Scientist: The target is a glutaredoxin-like protein from Kickxellomycotina, possibly one domain of it: MSQKKLLLTIFTHAECQLCRNAKAKLAIVQEKVPFDIQEVDIKSPENKKWFDEYRYDVPVVHANEKFLLWHQVDIESTIKKLQDILKS

The starting nanobody, numbered sequentially along its chain, is: EVQLVESGGGLVQPGGSLRLSCAASGRTFSSYAAAWYRQAPGKGRELVAGINDDGITDYADSVKGRFTISRDNAKNTLYLQMNSLRPEDTAVYYCAAVLPYSAYDDDEDTGGKKYWGQGTLVTVSS

The two are predicted to dock like this:
């Protein structure tokens, strides 16, 4: 019987302070909701699609390869969103 | 999907104010993350202000304290109140929206597709 799993992807680049803030907030969310997280550097050459899509929007966060939020992470609302996704 | 139409642009003197509107049709706009972008002649597009579906906002440093993004769910409309306008605010302003993944809306649109309006021109000139 499969369990519902969460993989979050945060799209960033190295000079993005908002991205560092968002990662810190997601670490706090992770204390309450189980998920794995990966980071995509949109400025890496292999990520041209994401650079073209998100160069003006980072940080962007996907959950299970679907758009979840951008810019600011609100801890409480994000916990609720992820919990609802796990139940569905 | 959602269709977006901007209005409210025009010519204004420095120090003046304008309010841009972005009327949404199709799906309930309050479920979307939305943003205003702008593109000045000869420049790339830049984010001006954004709002998530939870109501949390963010602003570009260049407009912080002068512009306010807001949303009227009853009218399915996104706003940008622009105060203390400067010549460097001259640009075509675009409304954009993305449907976030949720337990409610696991739809073809939740893949992060960004919908755009056609743009409205703001000219700030003495």
């Amino acid at each position: 019987m499969s369990q519902k799993k969460l993989l979050l992807t945060i799209f960033t680049h190295a000079e993005c302070q908002l991205c560092r803030n968002a990662k810190a907030k997601l670490a706090i969310v992770q204390e309450k909701v189980p998920f794995d997280i990966q980071e995509v550097d949109i400025k890496s050459p292999e990520n041209k699609k994401w650079f073209d899509e998100y160069r003006y929007d980072v940080p962007v966060v996907h959950a299970n390869e679907k758009f979840l939020l951008w810019h600011q992470v609100d801890i409480e609302s994000t916990i609720k969103k992820l919990q609802d996704i796990l139940k569905s | 999907e959602v269709q977006l139409v901007e209005s409210g642009g025009g010519l204004v003197q420095p120090g003046g104010s304008l309010r841009l509107s972005c009327a949404a049709s199709g799906r309930t706009f309050s479920s979307y993350a939305a943003a205003w972008y702008r593109q000045a002649p000869g420049k790339g597009r830049e984010l001006v202000a954004g709002i998530n579906d939870d109501g949390i906002t963010d602003y570009a440093d260049s407009v912080k304290g002068r512009f306010t993004i807001s949303r009227d769910n009853a009218k399915n409309t996104l706003y940008l109140q622009m105060n203390s306008l400067r010549p460097e605010d001259t640009a075509v302003y675009y409304c954009a929206a993305v449907l976030p993944y949720s337990a409610y809306d696991d739809d073809e649109d939740t893949g992060g597709k960004k919908y755009w309006g056609q743009g409205t021109l703001v000219t700030v000139s003495s």

Colleague: Every structure and every verdict on binding here comes from computation, not from experimental measurement.

Scientist: What happens when the binder's Ile51 goes to Val in CDR2 and Gly112 to Glu in CDR3?

Colleague: The pair is predicted to weaken binding, so the starting design remains the incumbent. Ile51 only grazes the target's Trp70, while Gly112 lies lightly against its Glu53, Tyr54 and Phe67. The candidate cannot be placed reliably. Glutamate might crowd that patch or repel Glu53, but the two changes aren't separated here.

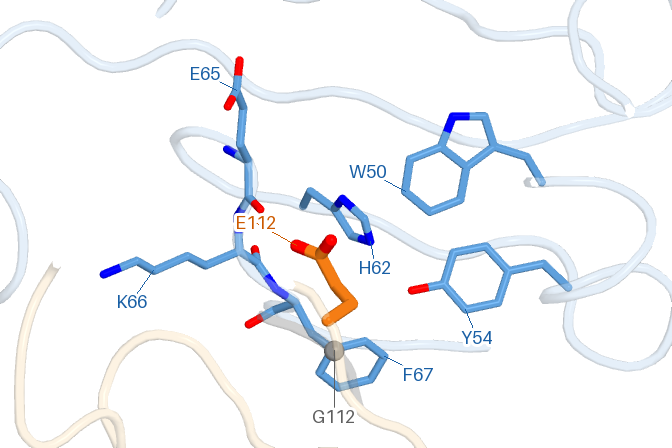
Gly112 to Glu near target Tyr54, Lys66 and Phe67, with the old residue gray, the new one orange and target residues blue. Dashes in these pictures mark polar contacts in a single prediction; the description keeps to bonds found in a majority of the models.

Scientist: How about Asn52 to Phe in CDR2, with Thr110 to Val in CDR3?

Colleague: That candidate is far less likely to bind, by the model, and its position is uncertain. Asn52 hydrogen-bonds to the target's backbone at Trp70 and Gln72, which a phenyl ring cannot do. Thr110 bonds to target Phe67 backbone to backbone, which valine could still manage, so I suspect position 52 more.

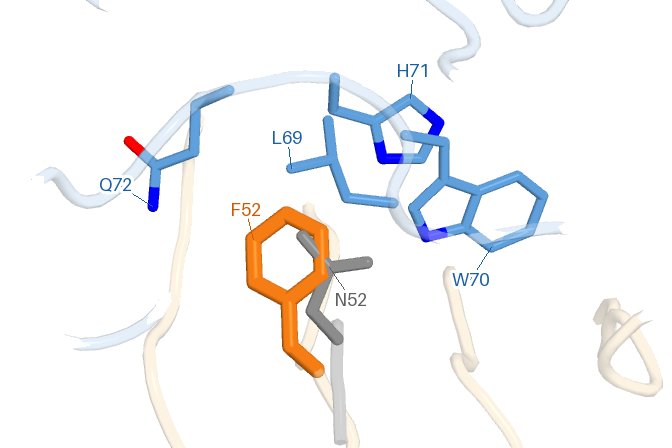
Asn52 to Phe beside target Leu69, Trp70, His71 and Gln72.

Scientist: And Ala34 to Phe alone, in CDR1?

Colleague: It is predicted to be tolerated, without a gain, and isn't kept. Either residue only brushes the target's Trp70, so the ring apparently adds no useful surface. The neighbouring binder residue Ala33 loses its contact with target Phe67.

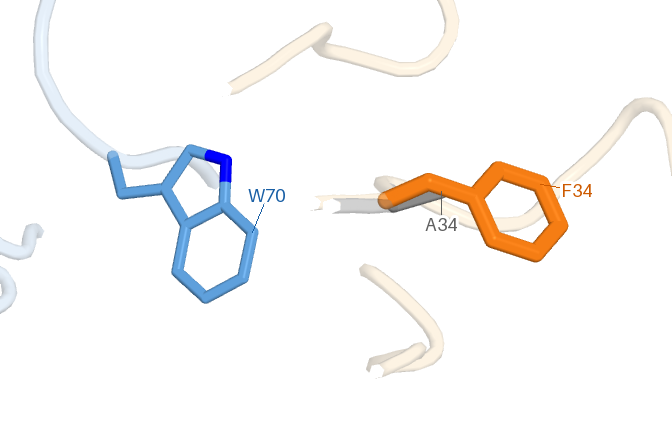
Ala34 to Phe with target Trp70.

Scientist: What about Asp54 to Ser in CDR2 and Asp106 to Ser in CDR3?

Colleague: The predicted effect is strongly negative, with no dependable arrangement of the complex. Asp54 sits near the target's like-charged Asp74, but also rests against its Ser77 and hydrogen-bonds to it. Asp106 has no steady partner. Losing the Ser77 contact might outweigh any relief from repulsion, though either change could be responsible.

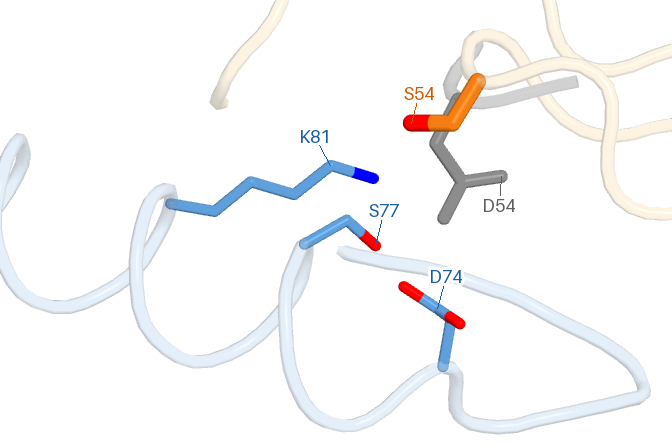
Asp54 to Ser near target Asp74, Ser77 and Lys81.

Scientist: What does Thr110 to Arg do?

Colleague: Predicted binding is about the same, so the incumbent stays. The backbone bond to target Phe67 disappears, and arginine merely skims the target's Lys66. Binder Ala103 and Tyr104 gain contacts with target Ile85 and Asp84 respectively, while binder Tyr101 leaves target Ala63. The gains and losses may cancel.

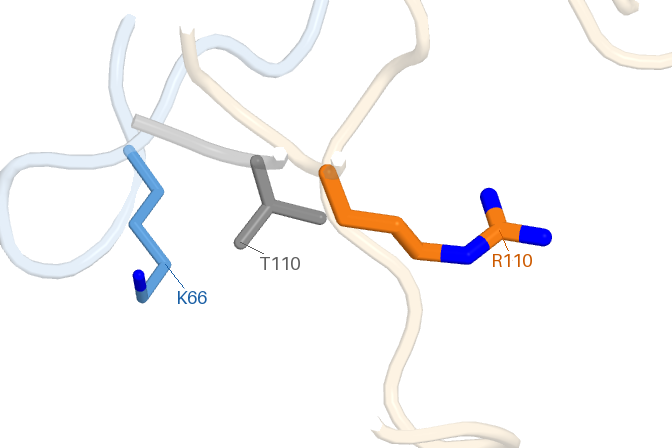
Thr110 to Arg beside target Lys66.

Scientist: Suppose we change Leu99 to Glu and Asp106 to Leu, both in CDR3?

Colleague: That is predicted to be very damaging, and no clear binding position emerges. Leu99 hardly reaches the target's Phe67 and Asp106 holds nothing steadily, so direct contacts don't explain it. Exchanging oily and charged side chains may alter how the loop folds.

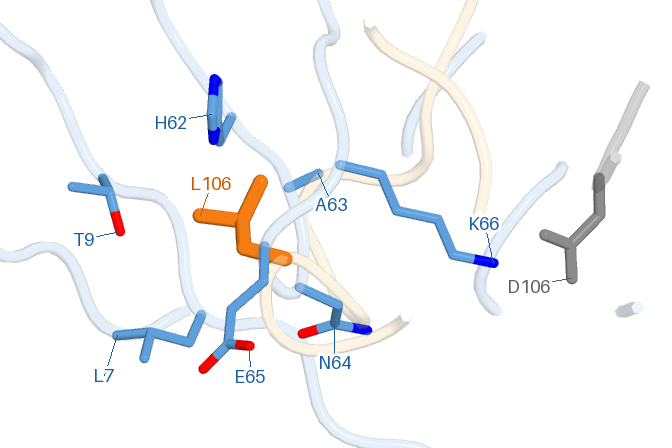
Asp106 to Leu, overlaid on the incumbent's pose, near target His62, Asn64, Glu65 and Lys66.

Scientist: And Asp54 to Ile, with Tyr101 to Phe in CDR3?

Colleague: This candidate is predicted to bind more weakly. Tyr101 nestles against the target's Ala63, Lys66 and Ile85, and its backbone bonds to that of Phe67. Phenylalanine keeps the ring but drops the hydroxyl, while isoleucine cannot make Asp54's hydrogen bond to target Ser77. Either loss could matter, and the new geometry is too uncertain to help.

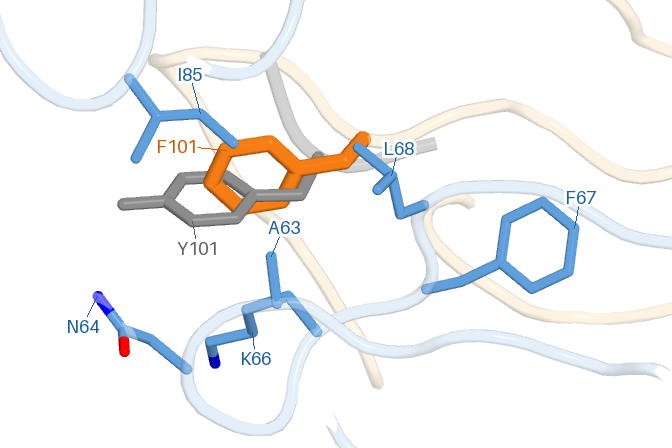
Tyr101 to Phe among target Ala63, Lys66, Phe67 and Ile85.

Scientist: What comes of Ala103 to Pro and Thr110 to Asp, both in CDR3?

Colleague: They are predicted to strengthen binding, and both carry forward in a new incumbent. Ala103 has no stable contact, whereas proline lies against the target's Asp84, Ile85 and Ser88, around the end of a helix. Position 110 gives up its bond to target Phe67, and binder Tyr101 leaves target Ala63. In return, binder Tyr104 touches and hydrogen-bonds to target Asp84, and binder Asp109 forms a salt bridge with target Lys66. Proline may stiffen the loop in a useful shape, but the credit belongs to the pair.

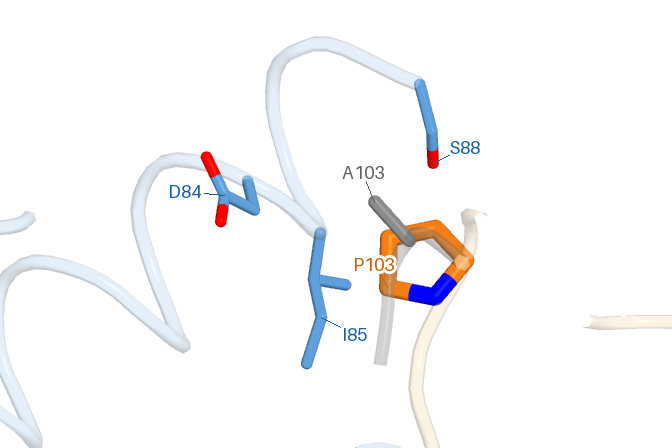
Ala103 to Pro with target Asp84, Ile85 and Ser88.

Scientist: From there, what about Tyr101 to Gln?

Colleague: The model makes it much less likely to bind, and cannot position it with confidence. Tyrosine lies against the target's Lys66 and Ile85 and shares a backbone bond with its Phe67. Glutamine is smaller, flexible and polar, so it probably cannot replace the broad ring that supports this stretch.

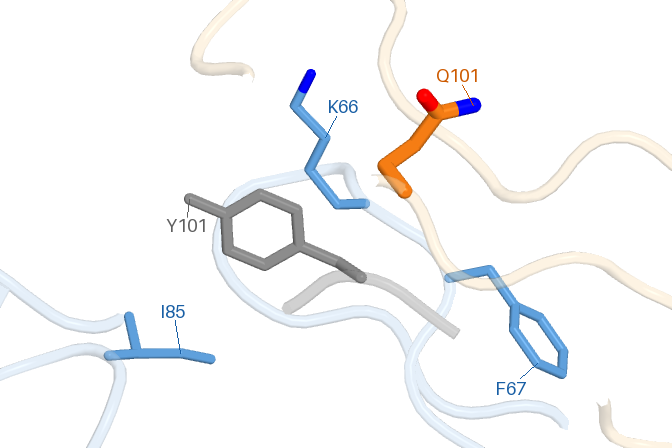
Tyr101 to Gln, overlaid on the incumbent's pose, with target Lys66, Phe67 and Ile85.

Scientist: How do Tyr104 to Arg and Asp109 to Lys fare, in the same loop?

Colleague: Their predicted effect is negative. Arginine replaces tyrosine's packing and hydrogen bond at target Asp84 with a salt bridge. Lysine loses Asp109's bridge to target Lys66 and finds no other partner, perhaps because the two lysines repel. A new charge pair doesn't guarantee a net gain.

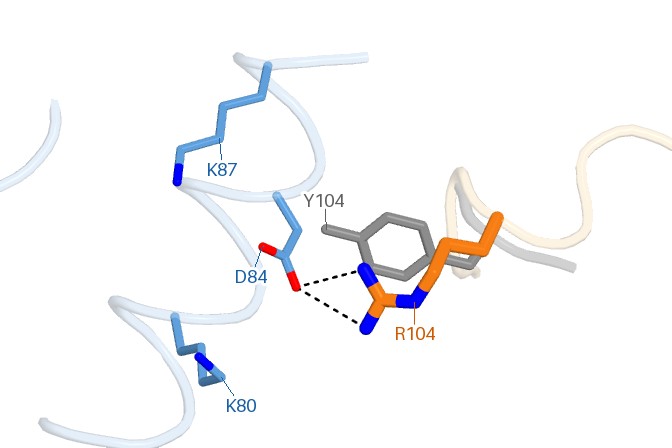
Tyr104 to Arg near target Lys80, Asp84 and Lys87.

Scientist: And Asp54 to Thr, with Glu108 to Asp in CDR3?

Colleague: The candidate is predicted to bind more weakly. Threonine removes the like charge near target Asp74 and still touches Ser77, but without the hydrogen bond. Position 108, previously free, just reaches target Lys66. Binder Asn52 also loses its bonds to the target backbone, and binder Asp58 leaves target His71, suggesting that CDR2 sits less well.

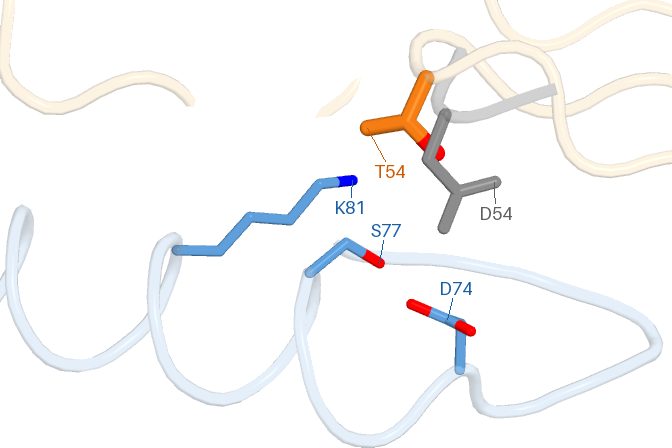
Asp54 to Thr beside target Asp74, Ser77 and Lys81.

Scientist: What does Ile51 to Val do on its own?

Colleague: Its predicted effect is neutral, and the incumbent stands. Both side chains scarcely meet the target's Trp70. That points toward Gly112 to Glu as the trouble in the earlier pair, although the background differs. The bridge from binder Asp109 to target Lys66 also vanishes, so it may be dispensable.

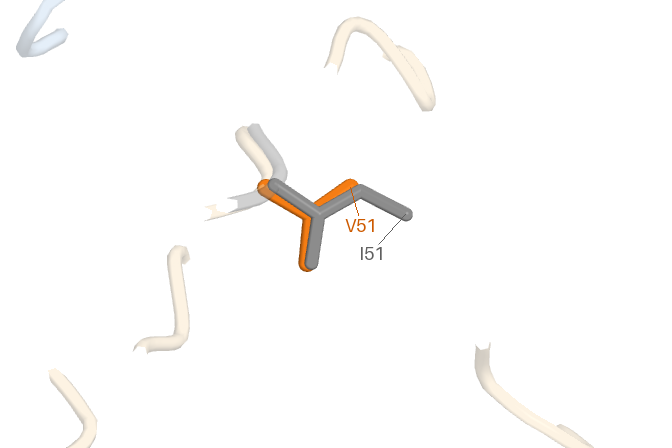
Ile51 to Val, with no target residue near enough to draw.

Scientist: What about Asp58 to Ala in CDR2, with Leu99 to Pro?

Colleague: They are predicted to weaken binding greatly. Asp58 lies against the target's His71 and Gln72 and hydrogen-bonds to the latter, while alanine keeps only the Gln72 packing. Position 99 still grazes target Phe67, but binder Pro100 comes away from target Phe67 and Leu68, and binder Pro103 from target Asp84. Both a lost polar anchor and a distorted CDR3 are plausible causes.

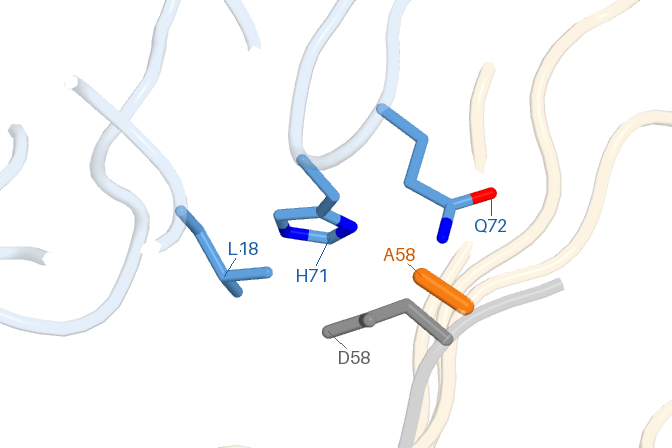
Asp58 to Ala with target Leu18, His71 and Gln72.

Scientist: And Asp109 to Asn together with Gly112 to Pro?

Colleague: The predicted effect is sharply negative, leaving no trustworthy picture of the complex. Asparagine removes the charge that pairs with target Lys66, but that bridge has already seemed expendable. Gly112 only brushes target Phe67, yet glycine allows backbone angles that proline forbids, making it my likelier suspect.

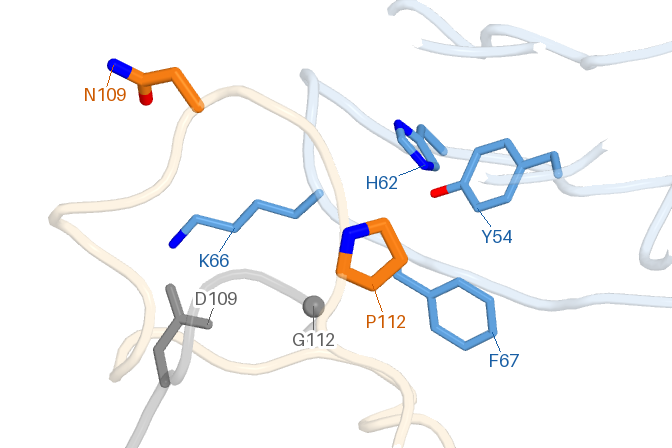
Gly112 to Pro and Asp109 to Asn near target Tyr54, His62, Lys66 and Phe67.

Scientist: How about Asp53 to Ile in CDR2 and Lys114 to Trp in CDR3?

Colleague: By the model, that candidate is far less likely to bind, and its placement is unresolved. Asp53 forms a salt bridge with the target's Lys81, and Lys114 with its Asp57. Uncharged replacements can make neither, and tryptophan adds bulk. The bridges probably matter, though their shares are unknown.

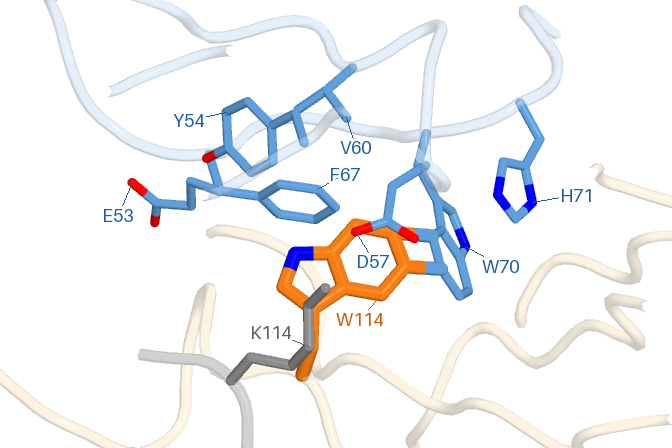
Lys114 to Trp among target Glu53, Tyr54, Asp57 and Trp70.

Scientist: What happens with Pro103 to Ile?

Colleague: It is predicted to bind much more weakly. Proline's contacts with target Asp84, Ile85 and Ser88 disappear, and isoleucine makes no lasting ones. Binder Tyr104, Asp109 and Asp58 also lose contacts with target Asp84, Lys66 and His71 respectively. Since both residues are nonpolar, proline's compact, constrained shape seems to be what counts.

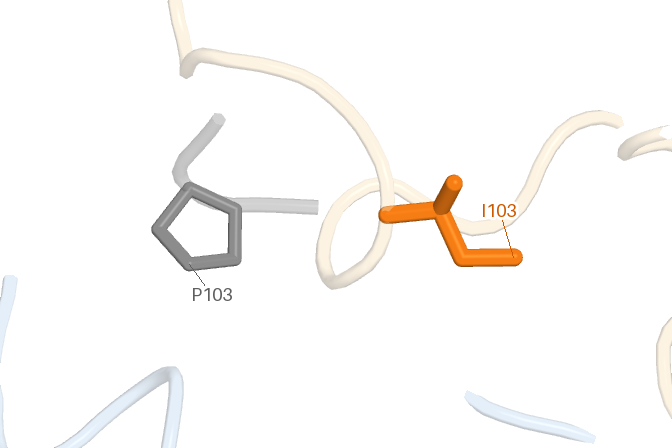
Pro103 to Ile, with the earlier binder overlaid on the new pose and no target residue near enough to draw.

Scientist: And Ala33 to Leu in CDR1, with Asp54 to Ile?

Colleague: The combination is predicted to be damaging. Leucine keeps alanine's contacts with target Phe67 and Trp70 and adds Leu69, while isoleucine touches target Ser77 without aspartate's hydrogen bond. Binder Tyr37 gains a bond to target His71, and binder Lys114 meets target Trp70. However, binder Ala35 leaves Trp70 and binder Asn52 loses its bonds to the target backbone. The added packing may come at the cost of a shifted fit.

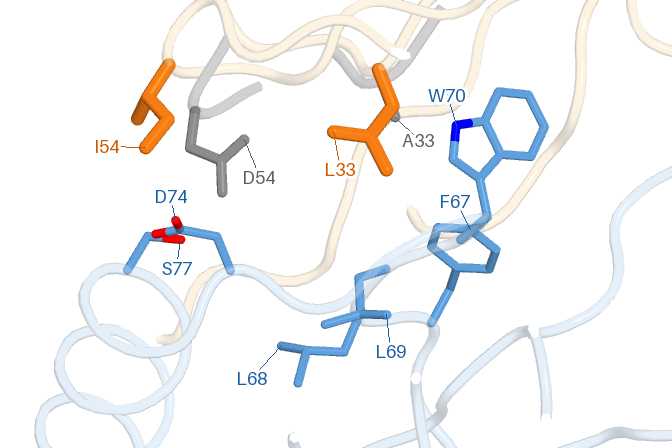
Ala33 to Leu and Asp54 to Ile with target Phe67, Leu69, Trp70 and Ser77.

Scientist: What about Ala33 to Lys and Ala34 to Met?

Colleague: They are predicted to weaken binding severely, with no convincing docked position. Ala33 sits against the target's aromatic Phe67 and Trp70, where a long, charged lysine would probably be hard to bury. Ala34 is peripheral and accepts phenylalanine, so methionine seems the lesser suspect.

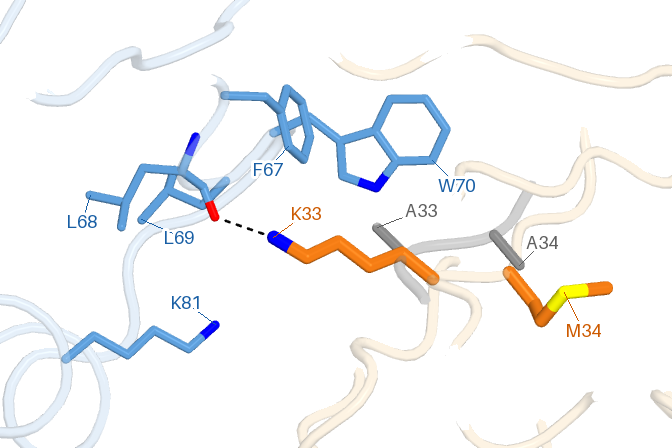
Ala33 to Lys and Ala34 to Met near target Phe67, Leu69, Trp70 and Lys81.

Scientist: And Pro100 to Ser, in CDR3?

Colleague: It is predicted to bind much more tightly and becomes the incumbent. Proline rests on the target's Phe67 and Leu68, whereas serine only skims Phe67, so local contacts don't explain the gain. In CDR2, Asp54 no longer sits near target Asp74 or packs against Ser77, and instead lies against target Lys81 in a salt bridge. Binder Asn52 gains target Leu69 while losing its bond to Gln72. A more flexible CDR3 may let the binder settle so that attraction replaces repulsion.

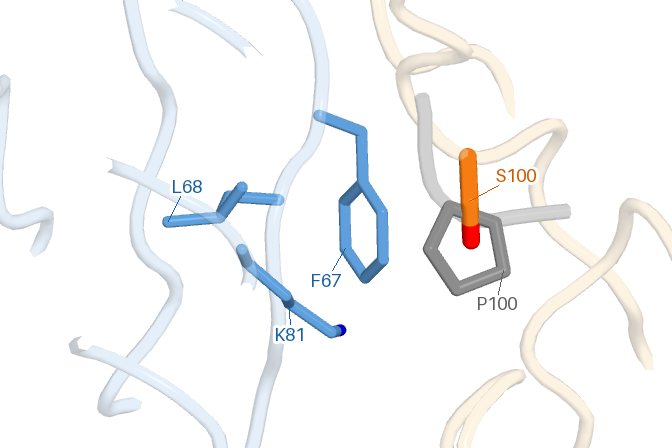
Pro100 to Ser with target Phe67, Leu68 and Lys81.

Scientist: Which design comes out best overall?

Colleague: The one carrying Pro100 to Ser, Ala103 to Pro and Thr110 to Asp. It is predicted to bind far more tightly than the start, with a confidently modelled interface. Its sequence is: EVQLVESGGGLVQPGGSLRLSCAASGRTFSSYAAAWYRQAPGKGRELVAGINDDGITDYADSVKGRFTISRDNAKNTLYLQMNSLRPEDTAVYYCAAVLSYSPYDDDEDDGGKKYWGQGTLVTVSS

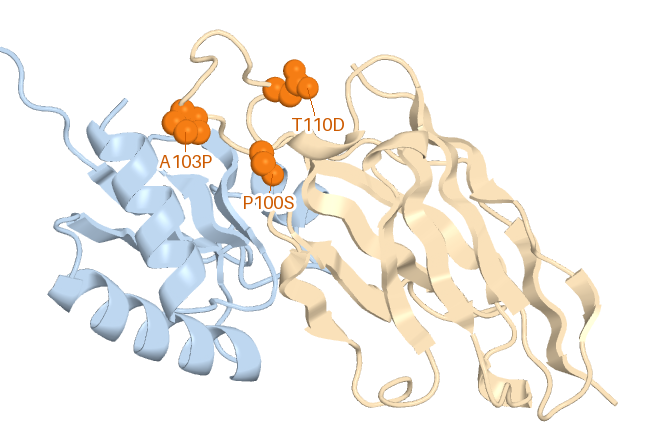
The whole final complex, with the target pale blue, the binder pale orange and side chains that differ from the start as orange spheres.

Scientist: So what does this target want from a binder?

Colleague: The predictions favor covering the target's strand residues Phe67 and Trp70 with compact nonpolar side chains, here binder Ala33, Ala35 and Val98. In CDR3 they favor tyrosine at 101, with its ring against target Lys66 and Ile85 and its backbone paired with Phe67. Proline's value depends on its position: it is preferred over isoleucine at 103, against the target's helix, while serine is much preferred at 100.

Around that centre, the favored design matches charges and hydrogen bonds. Binder Asp53 and Asp54 face target Lys81, binder Lys114 and framework Tyr37 engage target Asp57, and binder Asn52 and Asp58 bond to the target's Trp70 backbone and Gln72 respectively.

The predictions argue against glutamine at 101. Less certainly, because those changes come in pairs, they also discourage stripping out the polar partners, putting a long or charged residue at 33, or replacing Leu99 or Gly112. Extra contact alone is a poor guide, since the model appears to reward loop shapes that let the aromatic packing and the charge pairs form together.